Engineer: The target is a universal stress protein from Pseudomonadota, and the site mixes greasy strand residues with many arginines and lysines and a few acids. How does an 81-residue minibinder satisfy both kinds of surface?

Target: MPDRAVKQPILVPVDFSVASEAALLKAFELAECLKVRVVVLHVVHDPVDMPGYYTNMVKKKRFARMQDAARVMLDDFIKKFRKKHSTRKRLKRAERILVIGLPVTRILQVAEKIDASMVIMGSKGMTGFRHLMLGSVAERVVQLSPQPVLVVKAPAEEKEGASNESQGSAKDA

Starting binder: ELTLDDLISLYGFDDEPVEVFLYPEDDDDDEPDYVYRIRKGKDGKRDKYKRRREGASDDFDEDDLEDYDIDLFVNFDDDDD

The two are predicted to dock like this:
Amino acid sequence: MPDRAVKQPILVPVDFSVASEAALLKAFELAECLKVRVVVLHVVHDPVDMPGYYTNMVKKKRFARMQDAARVMLDDFIKKFRKKHSTRKRLKRAERILVIGLPVTRILQVAEKIDASMVIMGSKGMTGFRHLMLGSVAERVVQLSPQPVLVVKAPAEEKEGASNESQGSAKDA
Amino acid sequence: ELTLDDLISLYGFDDEPVEVFLYPEDDDDDEPDYVYRIRKGKDGKRDKYKRRREGASDDFDEDDLEDYDIDLFVNFDDDDD
């Protein structure tokens, strides 16, 4: 039986947002402590109103298939992540999975298939309400997943020094 | 100890086509050394197709993938032709 690759990987769905970057960072921190692998998942959405569009465009496009374009986007996300967070060793051991379909459905399917110990995901992709609610994908995964789900909030901004527009404060110093 | 068959069995879904991309750990190239495609063949059996990049090492071992970064792509396409 494989030890580390099969037992209790942490599943991290990413949509290339800041929140998913924060989720991936937290996942690597926990995976190091728990001695488990990280599996990065990106769910590729089909274009809604363009059936056969890729067939007509394949001849002169850089990408033969939509999933090939998504693979390049995921690779770019991971490369930027590596540069920013210096997680090279742990990231090289993470499997990356791309699946076509609906995000909630595929996240649940992959988590079950790989027997994930938990799902770690960002709280916000595009929220209807500011920071008072989970994003729709995260909310549904929390409701439906039999695995533990850890929702990671993106940092709002660098709070230290980020609001340094109060120019009058310097008068009394 | 991590084998190609292990990856396909664990992460592949039955009858779904799977592509496995194997990148050497210390290479900054965006091209993989090996690409495997596994999909349902005409007889209902799985066909395995291998592509090796020009200049990739000749001593590749499918039974030991520890020196590679691994991408899996799982296609949940309809099989309706």
């Amino acid at each position: 039986m494989p030890d580390r690759a099969v037992k209790q990987p942490i599943l991290v769905p990413v949509d290339f947002s800041v929140a998913s970057e924060a989720a991936l960072l937290k996942a690597f921190e926990l995976a190091e402590c728990l001695k488990v692998r990280v599996v990065v998942l990106h769910v590729v959405h089909d274009p809604v109103d363009m059936p056969g569009y890729y067939t007509n465009m394949v001849k002169k496009k850089r990408f033969a298939r939509m999933q090939d374009a998504a693979r390049v986007m995921l690779d770019d996300f991971i490369k930027k992540f590596r540069k920013k967070h210096s997680t090279r060793k742990r990231l090289k051991r993470a499997e990356r999975i791309l699946v076509i379909g609906l995000p909630v459905t595929r996240i649940l399917q992959v988590a079950e298939k790989i027997d994930a110990s938990m799902v770690i995901m960002g709280s916000k992709g595009m929220t209807g309400f500011r920071h008072l609610m989970l994003g729709s994908v995260a909310e549904r995964v929390v409701q439906l997943s039999p695995q533990p789900v850890l929702v990671v909030k993106a940092p709002a901004e660098e709070k230290e020094g980020a609001s340094n527009e109060s120019q009058g404060s310097a008068k009394d110093a | 100890e991590l084998t190609l068959d292990d990856l396909i069995s664990l992460y592949g879904f039955d009858d779904e086509p799977v592509e496995v991309f194997l990148y050497p750990e210390d290479d900054d190239d965006d091209e993989p050394d090996y690409v495997y495609r596994i999909r349902k063949g005409k007889d209902g059996k799985r066909d395995k197709y291998k592509r090796r990049r020009e200049g990739a090492s000749d001593d590749f071992d499918e039974d030991d993938l520890e020196d590679y970064d691994i991408d899996l792509f799982v296609n949940f396409d309809d099989d309706d032709d």

Analyst: Effects on binding are read from computed complexes and their calculated interface quality, with nothing measured. At the start, the binder's fourth strand pairs with the backbone of target Arg96 and Leu98. The binder's Tyr11 and Phe13 meet nonpolar surface, while its Phe21 and Tyr23 meet target Arg71.

Engineer: What do F13A, D69E and L72P do?

Analyst: They are expected to reduce affinity. Binder Phe13 had touched target Val110 and Lys113, and binder Asp69 had paired with target Arg82, but the variant cannot be placed reliably. Proline lacks the amide hydrogen used in strand pairing, which makes L72P a plausible but unproven cause.

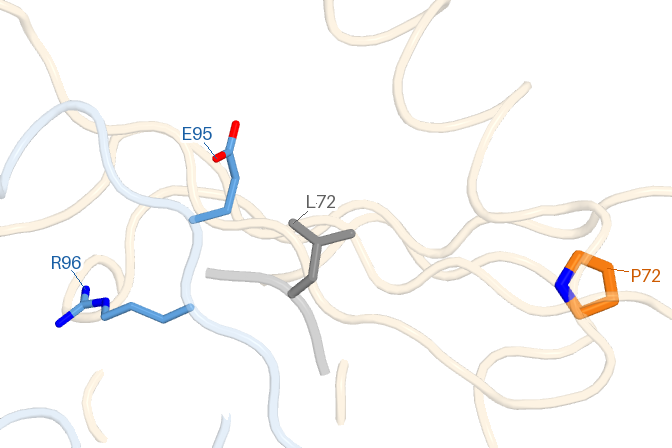
L72P is overlaid on the earlier pose near target Glu95 and Arg96, with the old side chain gray, the new one orange and target residues blue. Dashes in these pictures mark polar contacts in a single prediction; the discussion ignores those that don't recur across predictions.

Engineer: And F13G with F73G?

Analyst: Predicted affinity falls, and no dependable complex emerges. Binder Phe73 had covered target Gln67, Leu98 and Ile100. The glycines remove both rings and may also loosen the backbone.

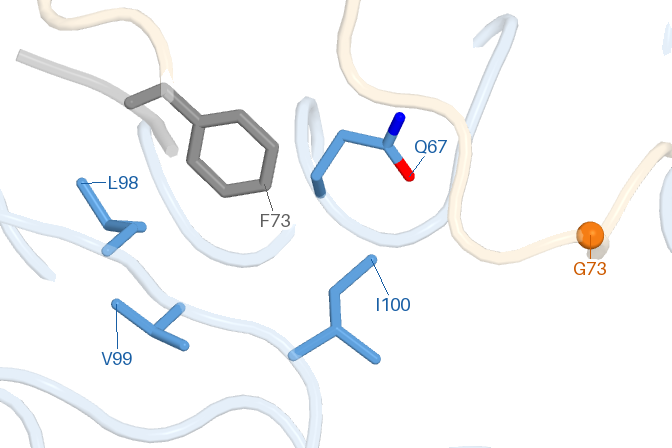
F73G is overlaid on the earlier pose beside target Gln67, Leu98 and Ile100.

Engineer: What about S9Q, F13Y and I70R?

Analyst: The calculation disfavors them and leaves the pose uncertain. Binder Ser9, in the helix, had only grazed target Lys113, and binder Ile70 lay lightly against the target strand around Arg96. Another arginine there could be repelled.

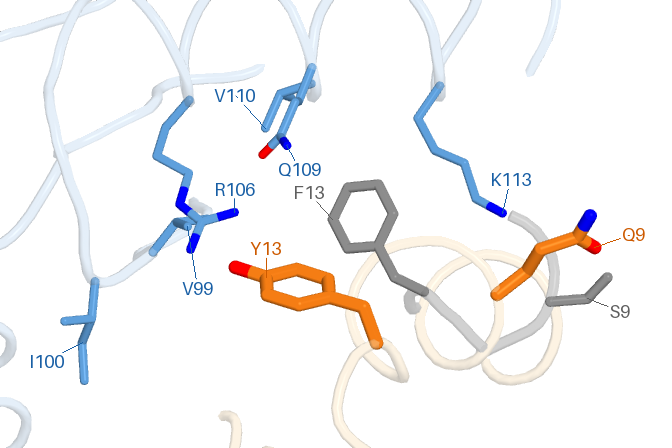
F13Y and S9Q are overlaid on the earlier pose near target Val110 and Lys113.

Engineer: The next round has E19Q, Y23R and F73N.

Analyst: That variant is predicted to bind more weakly, with no trustworthy placement. The binder gives up the charge that paired with target Arg65, puts an arginine where tyrosine hydrogen-bonded to target Arg71, and offers target Leu98 a polar amide. Any of these could hurt.

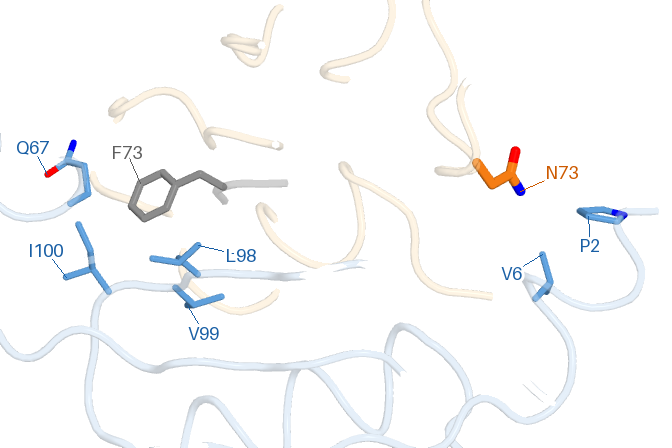
F73N is overlaid on the earlier pose near target Gln67, Leu98 and Ile100.

Engineer: How do I70K and L72V fare?

Analyst: Predicted affinity drops, so the starting design remains the incumbent. Both changes sit in the binder's pairing strand, and their new contacts are unresolved. Valine can still make backbone hydrogen bonds, so lysine near target Arg96 is the easier liability to explain, though neither change is isolated.

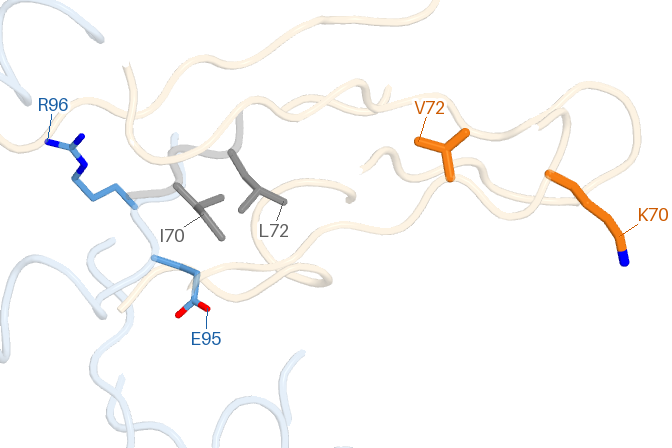
L72V and I70K are overlaid on the earlier pose beside target Glu95 and Arg96.

Engineer: What happens with D30H and D71L?

Analyst: Predicted affinity rises greatly, and this becomes the incumbent. In a binder loop, Asp30 had paired with target Lys79 but sat close to target Asp75. Histidine instead hydrogen-bonds to that aspartate and rests against target Val72 and Asp76. On the binder's strand, Leu71 trades a salt bridge with target Arg96 for packing against target Arg71 and Arg96.

Relieving repulsion and covering the arginines' hydrocarbon stems may both help. The pose also shifts, bringing binder Glu16 into a salt bridge with target Lys113, so the credit cannot be divided.

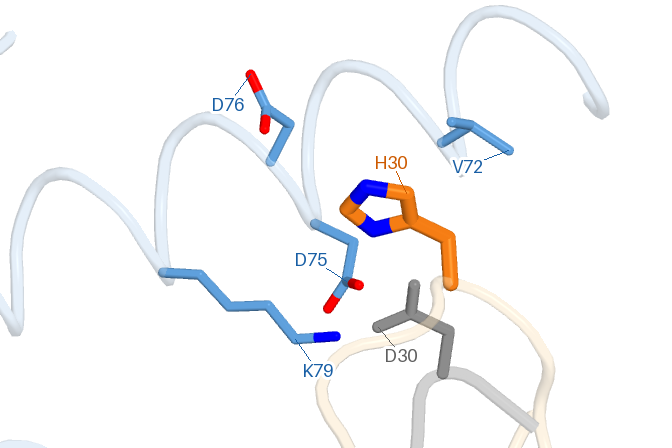
D30H is shown with target Val72, Asp75, Asp76 and Lys79.

Engineer: On that background, what about Y11W, Y23D and L72V?

Analyst: They are expected to reduce affinity sharply, and the complex is unresolved. Binder Tyr11 had nestled against target Val39 and Ile114 while hydrogen-bonding to target Glu95, a fit tryptophan may not reproduce. Y23D also removes a ring from target Arg71.

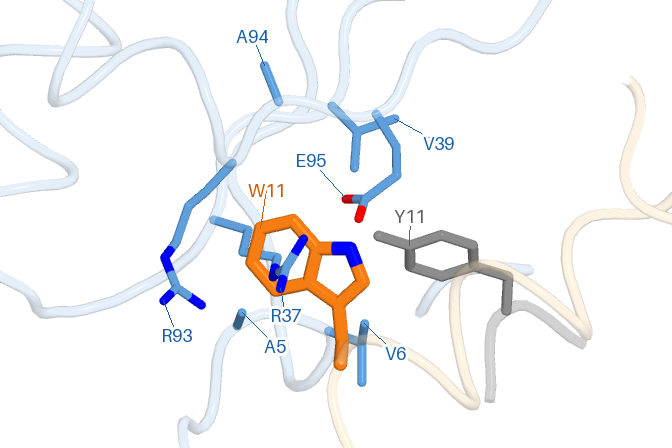
Y11W is overlaid on the earlier pose near target Arg37, Val39 and Glu95.

Engineer: And F21W with L71Q?

Analyst: This pair is disfavored by the calculation. Binder Trp21 still meets target Arg71, but binder Gln71 leaves that arginine and lies against target Arg96 and Leu98. Binder Glu19 also loses its salt bridge to target Arg65. Leucine may suit the space between the arginines better.

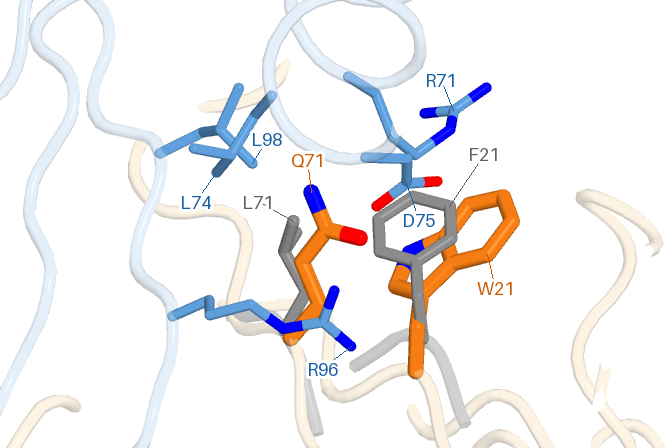
L71Q and F21W are shown with target Arg71, Arg96 and Leu98.

Engineer: What comes of F13W, F21W and F76W?

Analyst: Much weaker binding is predicted. Binder Phe76, in a loop, had reached target Val99, Arg106, Gln109 and Val110, whereas tryptophan keeps only Val99. Binder Trp13 loses target Ile97, and binder Trp21 stays on target Arg71. Despite some gains elsewhere, the larger rings seem to fit less well.

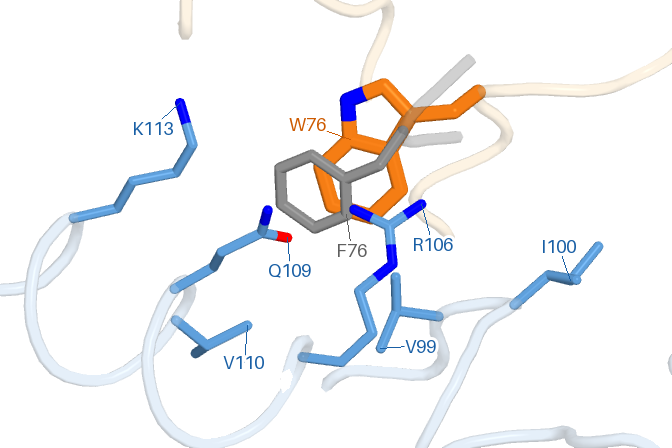
F76W is shown with target Val99, Arg106, Gln109 and Val110.

Engineer: How about D69L and I70L?

Analyst: Predicted affinity falls steeply, with no reliable pose. Binder Asp69 had formed a salt bridge with target Arg82, which leucine cannot do. Binder Ile70 had bonded to target Arg96 through its backbone, which leucine could retain, so the lost charge is the likelier cause.

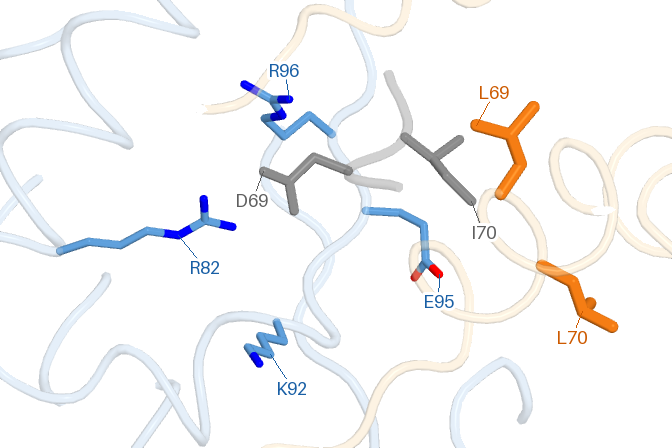
D69L and I70L are overlaid on the earlier pose near target Arg82, Lys92 and Arg96.

Engineer: The next round brings E25D, D29S and V74E.

Analyst: These are expected to reduce affinity. Binder Glu74 keeps the strand pairing and adds salt bridges to target Arg106 and Lys113, while binder Asp25 retains target Lys92. However, the binder's Ser29 releases target Lys79, its Phe76 leaves target Val99 and Gln109, and its Glu19 leaves target Arg65. The new charge pairs apparently do not repay those losses.

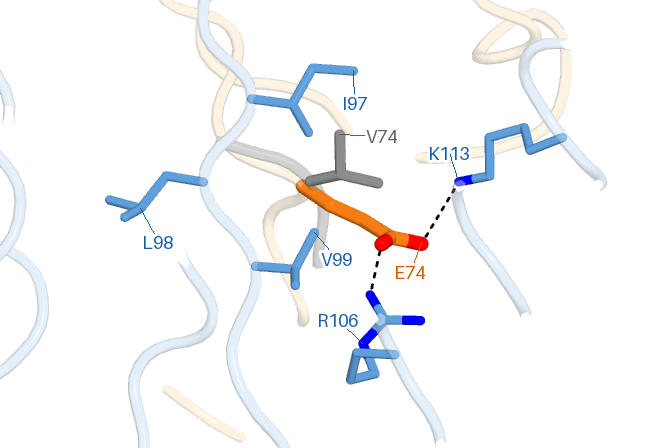
V74E is shown with target Leu98, Val99, Arg106 and Lys113.

Engineer: What do F21Q and L72F do?

Analyst: The calculation strongly disfavors them. Binder Gln21 scarcely reaches target Arg71, where the ring had rested. Binder Phe72 preserves the backbone bonds and adds contact with target Glu95, but salt bridges to target Arg65 and Lys92 disappear. Losing the ring against arginine may contribute.

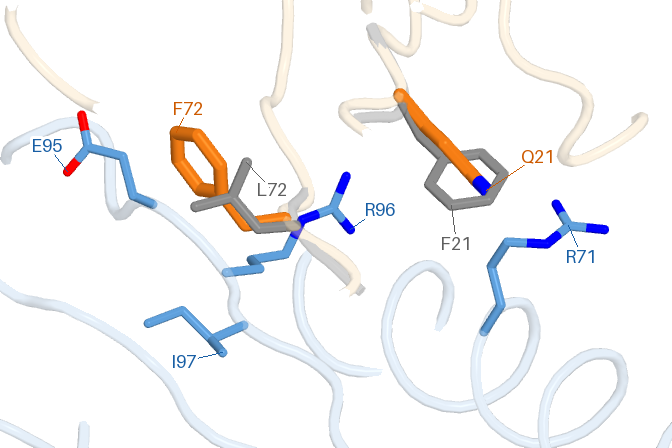
L72F and F21Q are shown with target Arg71, Glu95, Arg96 and Ile97.

Engineer: And E19K, Y23R and D27L?

Analyst: That design is predicted to bind far more weakly, and its placement is uncertain. Positive side chains replace the partners of target Arg65 and Arg71, which suggests repulsion. Binder Asp27 had made a backbone hydrogen bond with target Lys79, so its side chain's role is less clear.

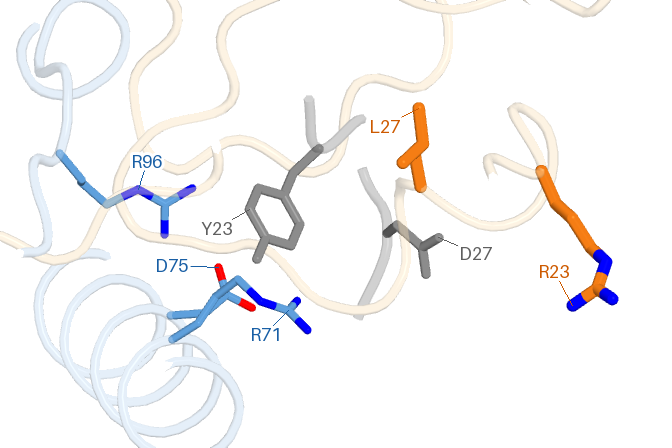
Y23R and D27L are overlaid on the earlier pose near target Arg71, Asp75 and Arg96.

Engineer: What about F13Y with Y23Q?

Analyst: Predicted affinity falls. Binder Gln23 hydrogen-bonds to target Arg71 and Asp75 but lacks tyrosine's packing against the arginine. Binder Tyr13 keeps target Lys113 and loses target Ile97. Added hydrogen bonding may not replace nonpolar contact here.

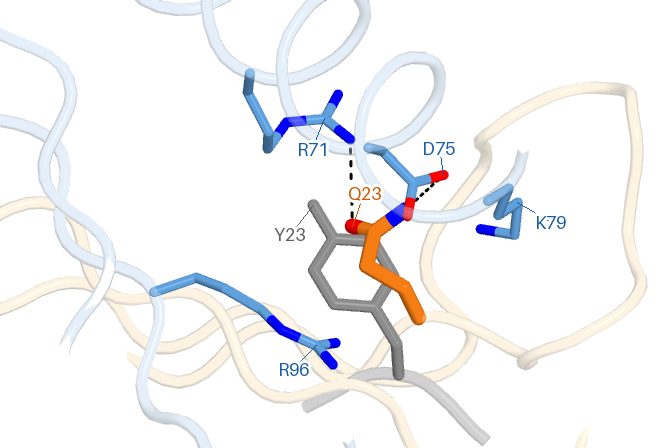
Y23Q is shown with target Arg71, Asp75, Lys79 and Arg96.

Engineer: How do L72Q and V74W fare?

Analyst: Weaker binding is predicted. The strand pairing survives, and binder Trp74 reaches target Ile97, Val110, Lys113 and Ile114. Yet the binder's Gln72 and Phe13 lose target Ile97, and its helix loses target Val6 and Val39. Tryptophan may be displacing its neighbors.

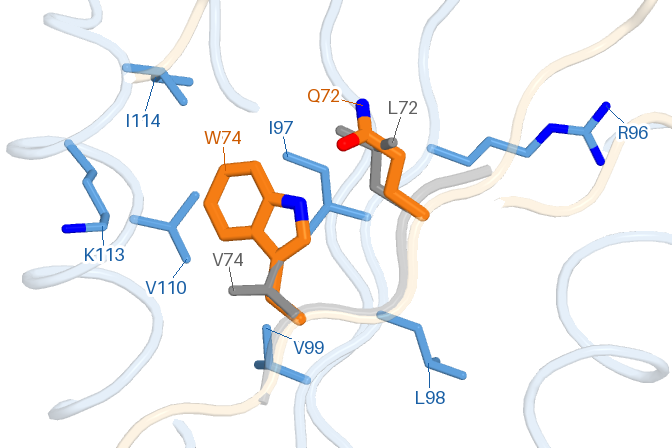
V74W and L72Q are shown with target Ile97, Val110, Lys113 and Ile114.

Engineer: What happens with D27S, F73L and N75D?

Analyst: They are expected to enhance affinity, and all three pass into the incumbent. Binder Ser27 now only brushes target Lys79, and binder Leu73 keeps target Gln67 and Leu98 while losing Ile100. Binder position 75 has no lasting contact before or after. These contacts do not explain the gain.

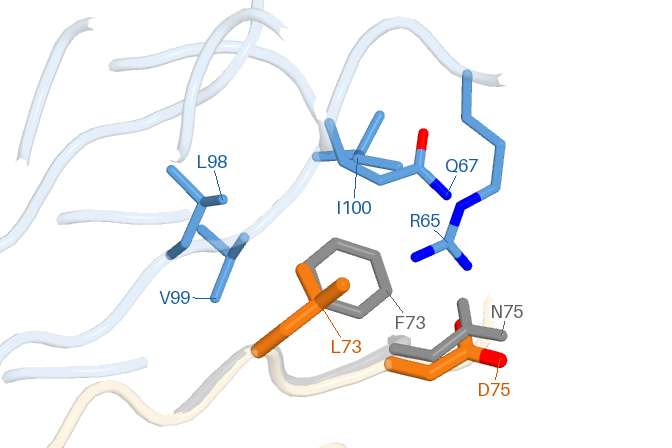
F73L and N75D are shown with target Gln67, Leu98 and Ile100.

Engineer: And E16Y with E25I?

Analyst: Predicted affinity is about unchanged, so the incumbent stays. Binder Tyr16 replaces a salt bridge to target Lys113 with a hydrogen bond and packing, perhaps an even trade. Binder Glu25 had only skimmed target Lys92, and isoleucine makes no steady contact.

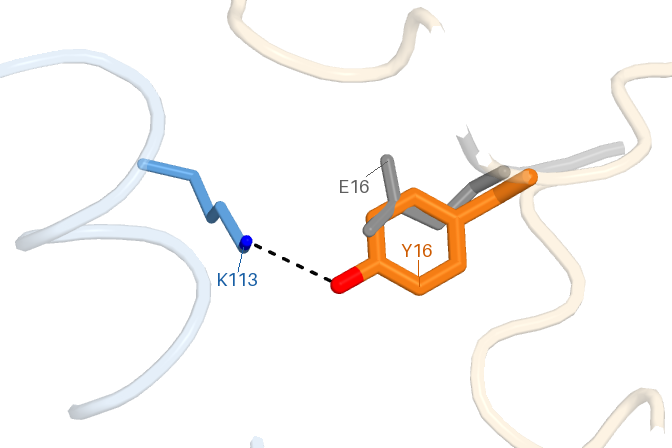
E16Y is shown with target Lys113.

Engineer: What about F13L, P24N and E25I?

Analyst: The calculation has no clear preference, and the changes are not kept. Binder Leu13 gives up the ring's contacts with target Ile97, Lys113 and Ile114, while binder position 24 stays off the interface. The binder's Ile25 now meets target Lys92 and its Leu72 meets target Ile97, which may compensate.

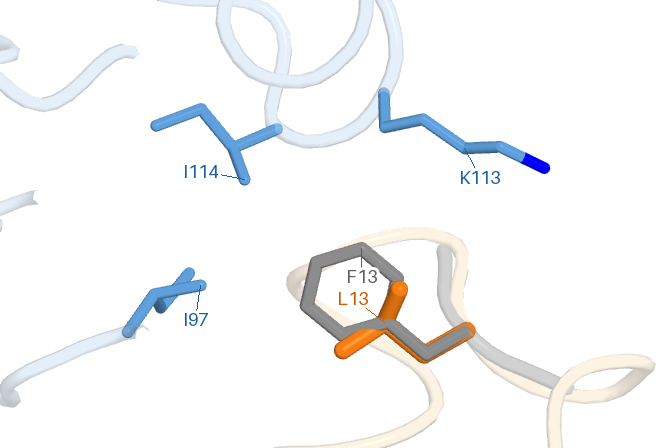
F13L is shown with target Ile97, Lys113 and Ile114.

Engineer: Which design is best overall?

Analyst: The one carrying D27S, D30H, D71L, F73L and N75D, which has a confidently modelled interface and is predicted to bind far more tightly than the start.

Final binder: ELTLDDLISLYGFDDEPVEVFLYPEDSDDHEPDYVYRIRKGKDGKRDKYKRRREGASDDFDEDDLEDYDILLLVDFDDDDD

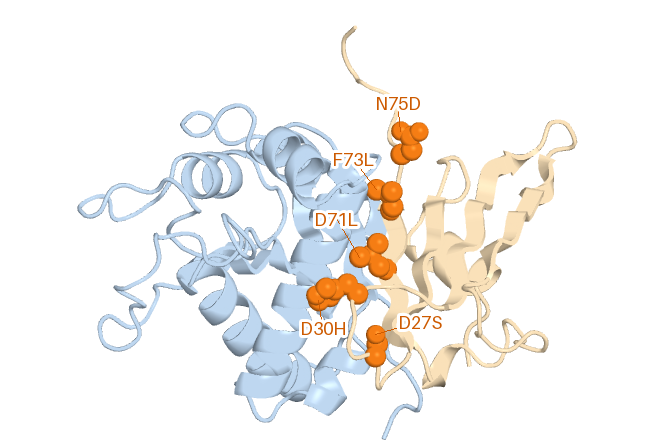
The final complex is shown with the target pale blue, the binder pale orange and side chains that differ from the start as orange spheres.

Engineer: So what does this target want from a binder?

Analyst: The predictions favor a strand whose positions 70, 72 and 74 pair with the backbone of target Arg96 and Leu98. They favor binder leucines at 71, between target Arg71 and Arg96, and at 73, against target Leu98, along with a hydrogen-bonding histidine at 30 facing target Asp75.

Around that core, they favor keeping the binder's rings: Phe21 and Tyr23 on target Arg71, Tyr11 by target Val39 and Glu95, and Phe76 by target Val99. Binder acids at 19 and 69 complement target Arg65 and Arg82, while binder positions 13, 16 and 25 tolerate some substitution.

The calculation disfavors designs with positive charges facing the target's arginines, proline or glycine in the pairing strand, or tryptophans in place of smaller contact residues. Because the changes come in groups, each preference for a single position remains an inference.